Mutating a nanobody against a bdelloid globin-sensor protein

The target is a globin-sensor domain-containing protein from Bdelloidea, or possibly one domain of it: MANHIEKRLLNTNVRYRFDYIAKFLNFTVDDIAVLNNFAKIAHPHIQTLVEVIYHKLFEYDITKEYFIKQNFVFKGVKTTDNNQLTLQSEQMLFRIDSIRKYLYRILRQHIWNDAFLQYLSTIGKMHTNLAGAHSIDIDYIHINAMLGYLQHTFIEIILSSEELDDAMKKTTLLALNKLFWIQNDFFSMHYIVTPHDGN

The starting binder is a 119-residue nanobody: QVQLVESGGGLVQAGGSLRLSCTASGRGSSIASMAWFRQAPGKEREFLATVLWSTGKAYYMDSVKGRFTISRDKGKNTVYLQMDSLKPEDTAVYYCTARDDDDDTKKYWGQGTQVTVSS

Here is the predicted structure of the unmutated complex.
Amino acid sequence: MANHIEKRLLNTNVRYRFDYIAKFLNFTVDDIAVLNNFAKIAHPHIQTLVEVIYHKLFEYDITKEYFIKQNFVFKGVKTTDNNQLTLQSEQMLFRIDSIRKYLYRILRQHIWNDAFLQYLSTIGKMHTNLAGAHSIDIDYIHINAMLGYLQHTFIEIILSSEELDDAMKKTTLLALNKLFWIQNDFFSMHYIVTPHDGN
Amino acid sequence: QVQLVESGGGLVQAGGSLRLSCTASGRGSSIASMAWFRQAPGKEREFLATVLWSTGKAYYMDSVKGRFTISRDKGKNTVYLQMDSLKPEDTAVYYCTARDDDDDTKKYWGQGTQVTVSS
């Protein structure tokens, strides 16, 4: 006898959607605890890795344009003239700080309560045109590439760590994989419109 | 609180090589990563490469990948930048940076060393 999943709630209720995906992946409090331990190992590297990613994005015209031309409505971010210079000092620092906080928080969050799930959904939505003036409106291909690169980088940190024995490396890699597929869903859910919803 | 001192800059002919060094000193700070930037006259500061201190893993921008190699010696608190196949376009002031292990908002900068590549 198959467990019932209400299709409408998957697309309208963040907690319901997450509970389904977490159960499917067997993402549990044990995975969260393993990630919280890894957060301590990753923390000193996160700022550096985010900076590397953003510098790489500035090497390509197609991705650099999102940061120069987008009008952001974040507190403390200027959207004024002189964007070529100011964007690389002020807006870039703001974005690096924001993604650094996000990455550290998904690793260190002890309790995945409704407020945290809404935070993750809001982060995903802000990368589409669905958030209006708050959005960056980045094509999903770039989000997918960035998530893949971040996961790859964390995999390298885990494998190179002298603080984790082989058993803990394996456990951490498995938890990290589940985490990043969950994060991928929080982004992709705002790009994908099912015909049933009629958005 | 951390002081960074670059060395190894100078004048070199195109096609040549230079090795930059940067030594970190100061009170009680642990290093999470060290990096190299450069700034040519009239241009924005350019990130080149970084190395994670604990693992030695290096990351490079495409503009220097294959020609430049970043490495570190933990015992000497020193990061190196080996620059091969130098071009006139590599002429810049090269800056060393370090990121604090305990406070990831702290980033230290050296005073820079001039590299000039003649044609």

The site is mostly helical, spanning target residues H43 to Y60 and Y149 to S161. Numbering runs sequentially along each chain and follows no antibody scheme. All structures and binding effects here are computed, and only experiments could confirm them. Each trial mutates the working design, the best one so far.

1. Binder S33, in CDR1, rests against target T48 and hydrogen-bonds to it. Does S33N enhance binding? No, it greatly reduces predicted binding. The variant cannot be placed reliably on the target, so it is unclear why the amide does so much worse than the hydroxyl.

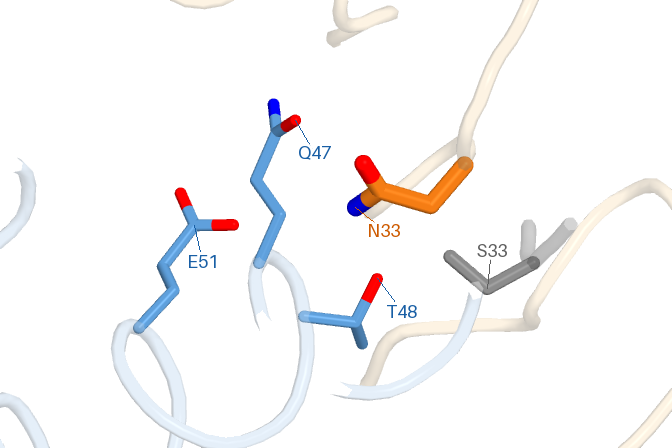
S33N near target Q47, T48 and E51, with the old side chain gray, the new one orange and target residues blue. In every panel, a dashed line is a polar contact in that particular model; the discussion ignores those that don't recur across predictions.

2. Binder T55, in CDR2, leans on target S160. Would T55S compromise the binder's hold? Yes, it is predicted to loosen it severely, and no convincing complex emerges. Serine keeps the hydroxyl but lacks the methyl group, suggesting that threonine's branched shape matters.

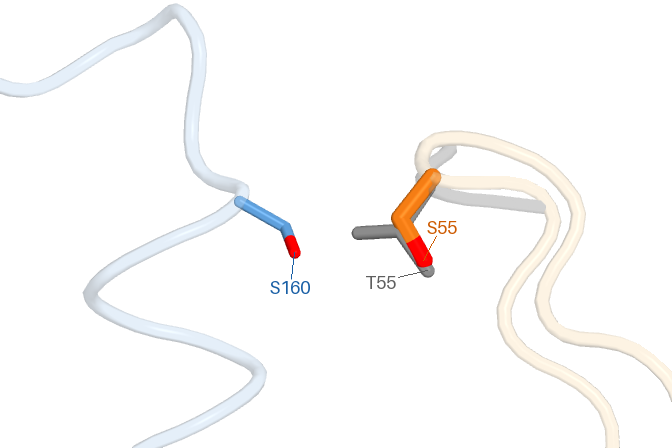
T55S overlaid on the earlier pose, beside target S160.

3. Binder L52, in CDR2, nestles among target H45, T48 and L49. Does L52A strengthen the hold? No, modelled binding gets far weaker, and the binder's position becomes uncertain. Alanine is probably too short to fill the space leucine occupies.

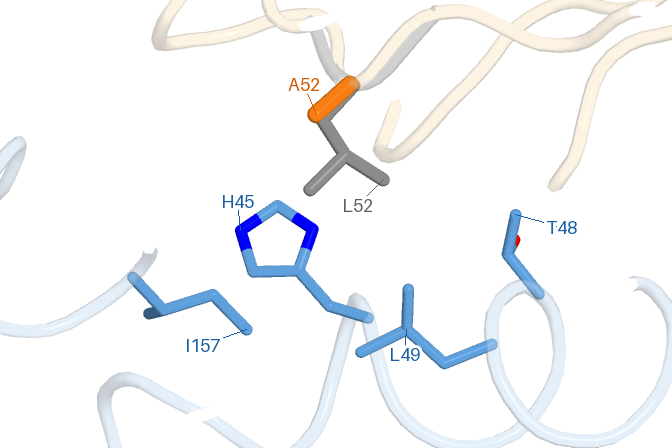
L52A overlaid on the earlier pose, with target H45, T48, L49 and I157.

4. Binder K57, in CDR2, lies against target E156 and forms a salt bridge with it. What's the likely effect of K57R? A loss in predicted binding, with no dependable structure to inspect. The charge is conserved, so arginine's broader tip may be the difficulty.

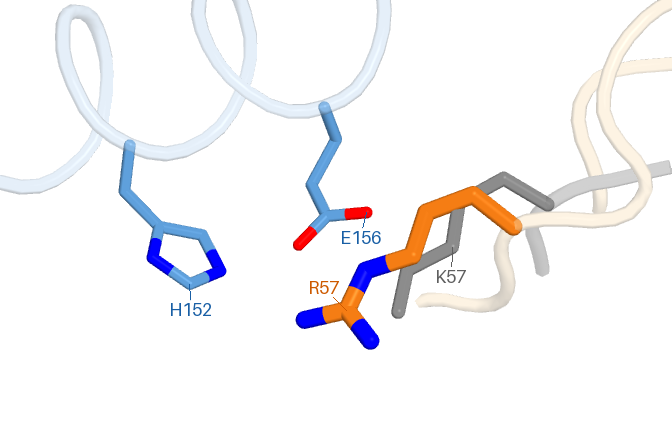
K57R with target H152 and E156.

5. Binder A32, in CDR1, touches target P44. Should A32R be considered a gain-of-binding variant? No, it loses heavily in computed binding and finds no clear placement. A long, charged side chain may not fit where a methyl group meets the proline ring.

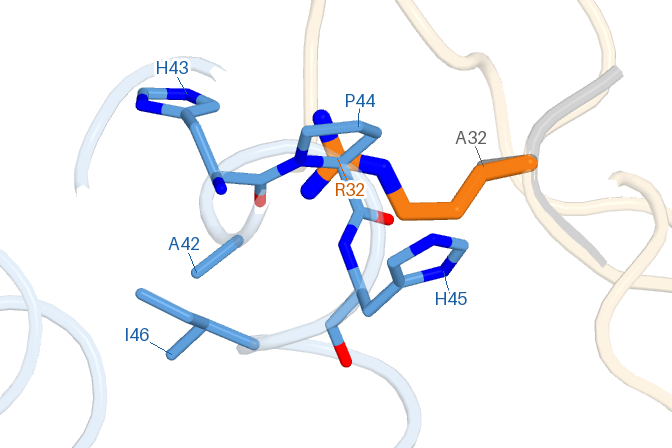
A32R overlaid on the earlier pose, near target H43, P44 and H45.

6. Binder S54, in CDR2, hydrogen-bonds to target H45. Is binding lost with S54R? Yes, predicted binding declines steeply. The resulting geometry is uncertain, but arginine is probably too long to reproduce the hydroxyl's close bond to the histidine.

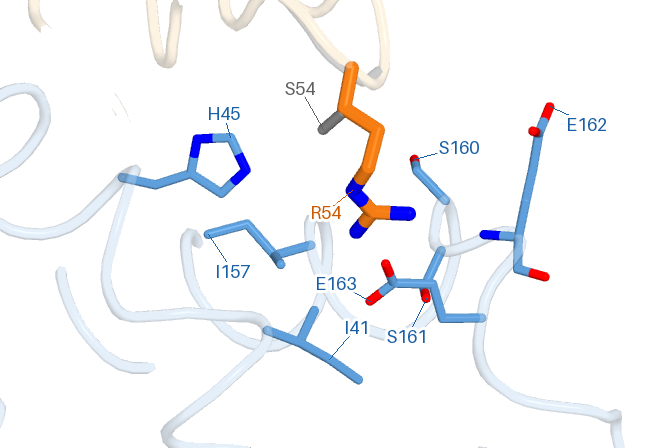
S54R overlaid on the earlier pose, near target H45, I157 and S160 to E163.

7. Binder L52 still sits against target H45, T48 and L49. Does L52Q enhance binding? No, it sharply reduces modelled binding and leaves no trustworthy complex. Alongside the alanine result, this suggests that the position needs nonpolar character as well as bulk.

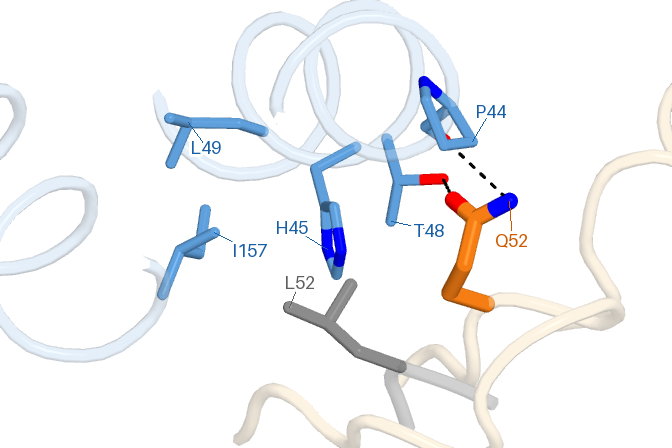
L52Q with target H45, T48, L49 and I157.

8. Binder R99, in CDR3, touches target Q47 and forms a salt bridge with E51. Would R99Y compromise the hold? Unlikely; it is predicted to tighten, and R99Y enters the working design. The tyrosine lies against both target residues and hydrogen-bonds to each. A rigid ring with a polar tip seems to more than repay the lost charge pair.

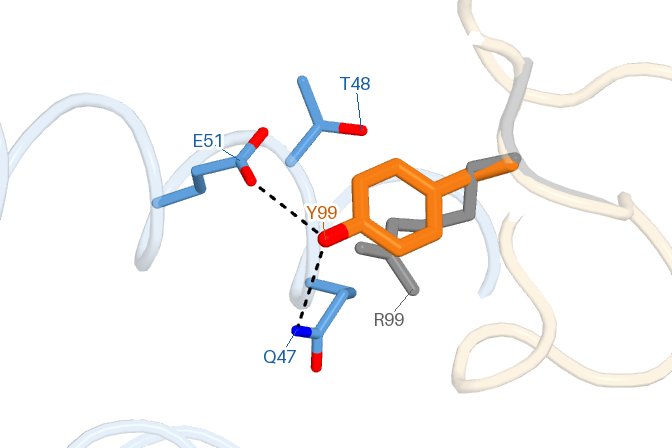
R99Y with target Q47, T48 and E51.

9. Binder K107, in CDR3, makes a salt bridge with target E51. Does K107R strengthen the hold? No, computed binding gets weaker, so lysine stays. Arginine preserves the bridge, but target E156 loses its packing with binder K57 and its hydrogen bond with binder Y59. The larger group may nudge the binder enough to disturb these other contacts.

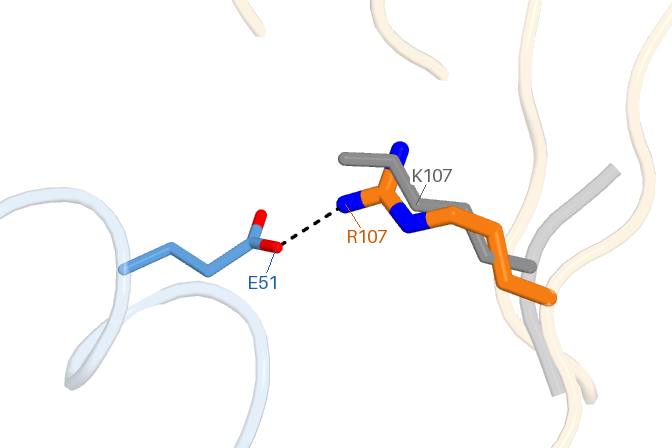
K107R with target E51.

10. Binder S33 still touches target T48 and hydrogen-bonds to it. What's the likely effect of S33D? A gain in predicted binding, and the mutation is carried forward. Aspartate contacts and hydrogen-bonds to both target H45 and T48. Binder L52 also comes back against target L49, while binder A32 leaves target P44. Since the similarly sized asparagine fared badly, the carboxylate's fit with histidine may be the advantage, although that trial preceded R99Y.

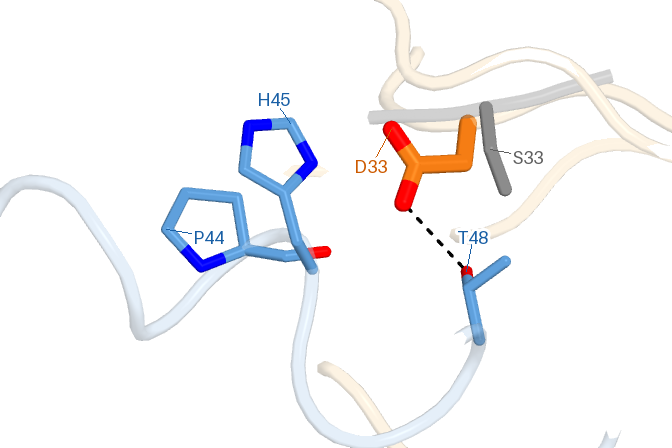
S33D with target P44, H45 and T48.

11. Binder T55 remains against target S160. Should T55V be considered a gain-of-binding variant? No, it is about neutral in the prediction, and threonine stays. Valine keeps the S160 contact without a hydroxyl. Given the serine result, the branched shape appears to be the useful feature.

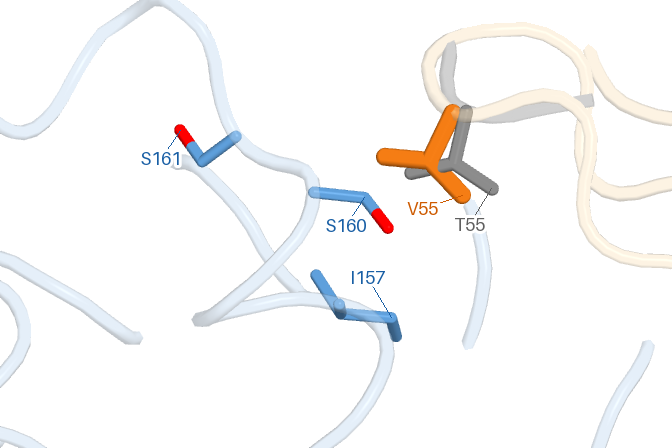
T55V with target I157, S160 and S161.

12. Binder L52 now touches target H45, T48, L49 and I157. Binder Y59, also in CDR2, covers target L49, V52, Y149 and T153 and hydrogen-bonds to E156. Is binding lost with L52N plus Y59W? Yes, modelled binding falls a long way, and no reliable arrangement is found. Earlier trials make the loss of leucine a plausible cause, but tryptophan's effect cannot be separated from it.

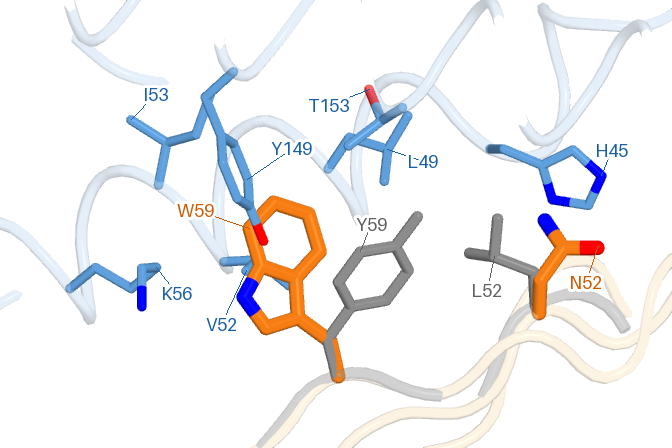
L52N and Y59W overlaid on the earlier pose, near target H45, L49, V52, Y149 and T153.

13. Binder Y99 rests on target Q47 and hydrogen-bonds to E51. Does Y99F enhance binding? No, predicted binding is essentially unaltered, and tyrosine stays. Phenylalanine gives up the hydrogen bond and lies against target Q47, T48 and E51. The ring therefore seems to supply most of the benefit here.

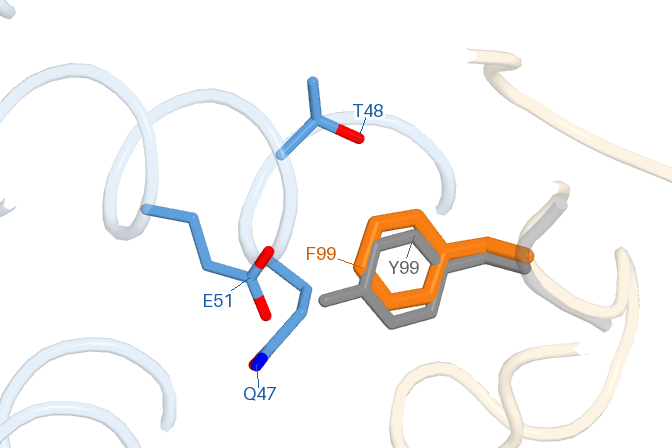
Y99F with target Q47, T48 and E51.

14. Binder D33 fits against target H45 and T48, hydrogen-bonding to both. Would D33Y compromise the hold? Yes, a severe loss is expected, with no well-defined complex. Tyrosine removes the carboxylate and probably crowds a spot that accepts serine or aspartate.

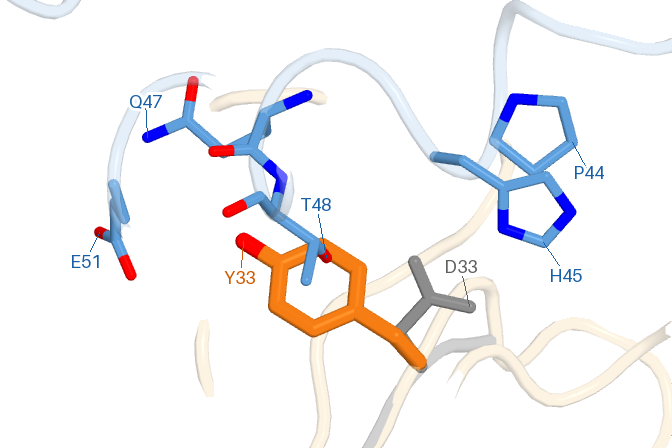
D33Y overlaid on the earlier pose, near target P44, H45, Q47 and T48.

15. Binder S54 hydrogen-bonds to target H45, while binder Y59 bonds to target E156 and covers L49, V52, Y149 and T153. Do S54T and Y59F together strengthen the hold? No, computed binding stays roughly where it was, and neither is kept. Threonine retains the bond to target H45 and adds packing there. Phenylalanine still touches target L49, V52 and T153 but loses Y149 and the E156 bond. That bond may be dispensable, unless the two mutations offset each other.

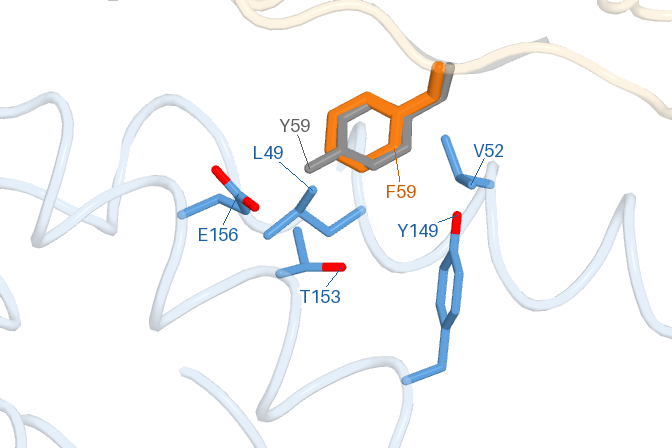
Y59F with target L49, V52, Y149, T153 and E156.

16. Binder T55 still contacts target S160. What's the likely effect of T55R? A loss in predicted binding. Arginine reaches target E163 for a salt bridge but abandons S160. A charge pair on a flexible side chain apparently cannot replace the compact fit of threonine or valine.

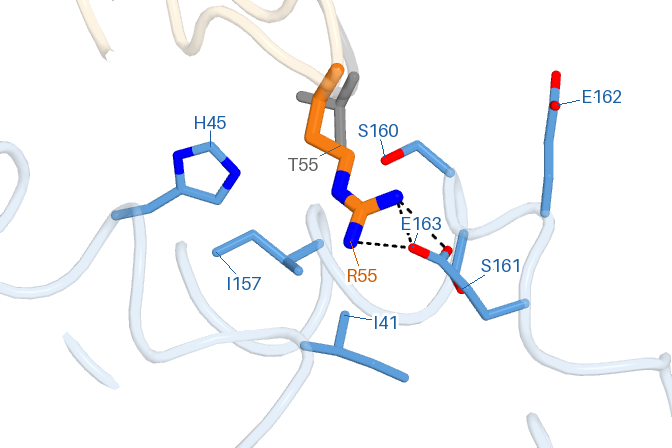
T55R with target H45, I157 and S160 to E163.

17. Binder Y59 covers the target patch around V52 and bonds to E156. Binder D104, in CDR3, hydrogen-bonds to target H43 and lies against target R100 in a salt bridge. Should Y59L plus D104L be considered a gain-of-binding variant? Yes, it gains modelled binding, and both mutations join the working design. Binder L59 touches only target V52 and T153, while binder L104 settles on target H43 and P44. Elsewhere, binder D62 regains a hydrogen bond to target Y60, and binder L52 loses target L49. Nonpolar packing against the histidine and proline rings may help, but neither mutation is tested alone.

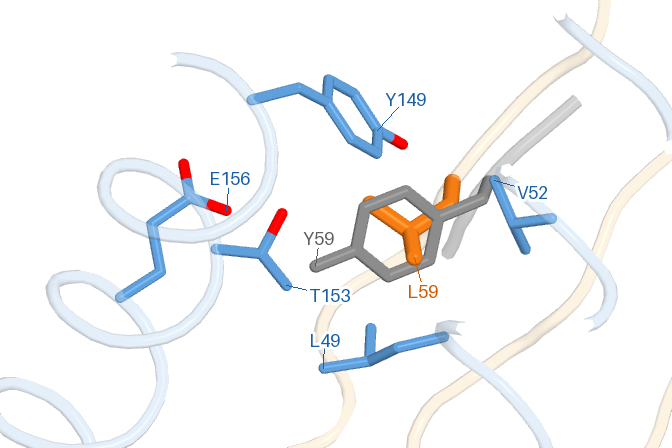
Y59L with target L49, V52, Y149, T153 and E156.

18. Binder K57 now only grazes target E156. Is binding lost with K57V? No, a gain is predicted, and the mutation is kept. Valine sits against E156. With the original salt bridge already gone, a short, branched side chain probably fits more snugly than a long, mobile one.

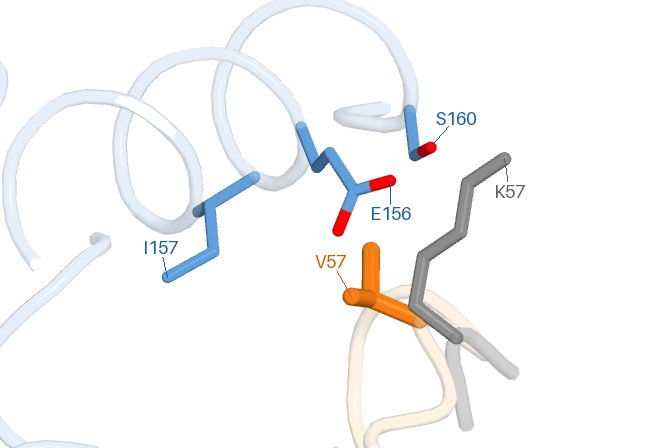
K57V with target E156, I157 and S160.

The best design carries S33D, K57V, Y59L, R99Y and D104L. It has a confidently modelled interface and is predicted to bind far better than the starting nanobody.

Its sequence is: QVQLVESGGGLVQAGGSLRLSCTASGRGSSIADMAWFRQAPGKEREFLATVLWSTGVALYMDSVKGRFTISRDKGKNTVYLQMDSLKPEDTAVYYCTAYDDDDLTKKYWGQGTQVTVSS

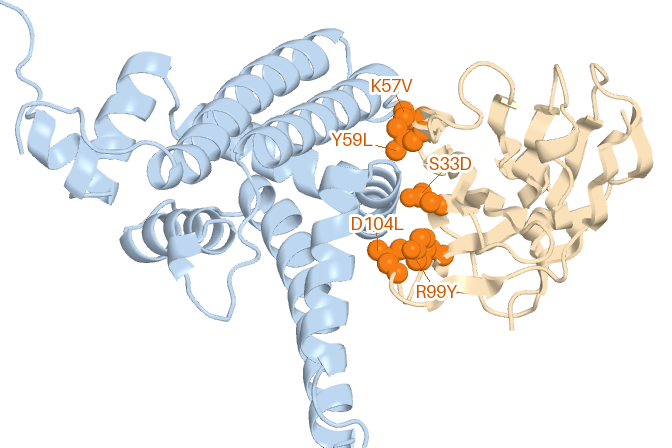
The final complex, with the target pale blue, the binder pale orange and the side chains that differ from the start as orange spheres.

What does this target want from a binder? Around target H45 and T48, the predictions favor aspartate at binder position 33, leucine at 52 and a small hydroxyl-bearing residue at 54. They favor an aromatic ring at binder position 99 against target Q47 and E51, and lysine over arginine at binder position 107 for the E51 salt bridge.

Along the other target helix they favor compact, branched side chains, with threonine or valine at binder position 55 facing S160 and valine at 57 facing E156. Leucines at binder positions 59 and 104 are favored as a pair, the first on target V52 and T153 and the second on H43 and P44. Binder F47, T50, M61 and D62 add contacts from target T48 to Y60, but their preferences are untested.

The predictions disfavor arginine at binder positions 32, 54, 55 and 57, asparagine or tyrosine at 33, serine at 55, and small or polar replacements at 52. Overall, they reward close fit more consistently than salt bridges.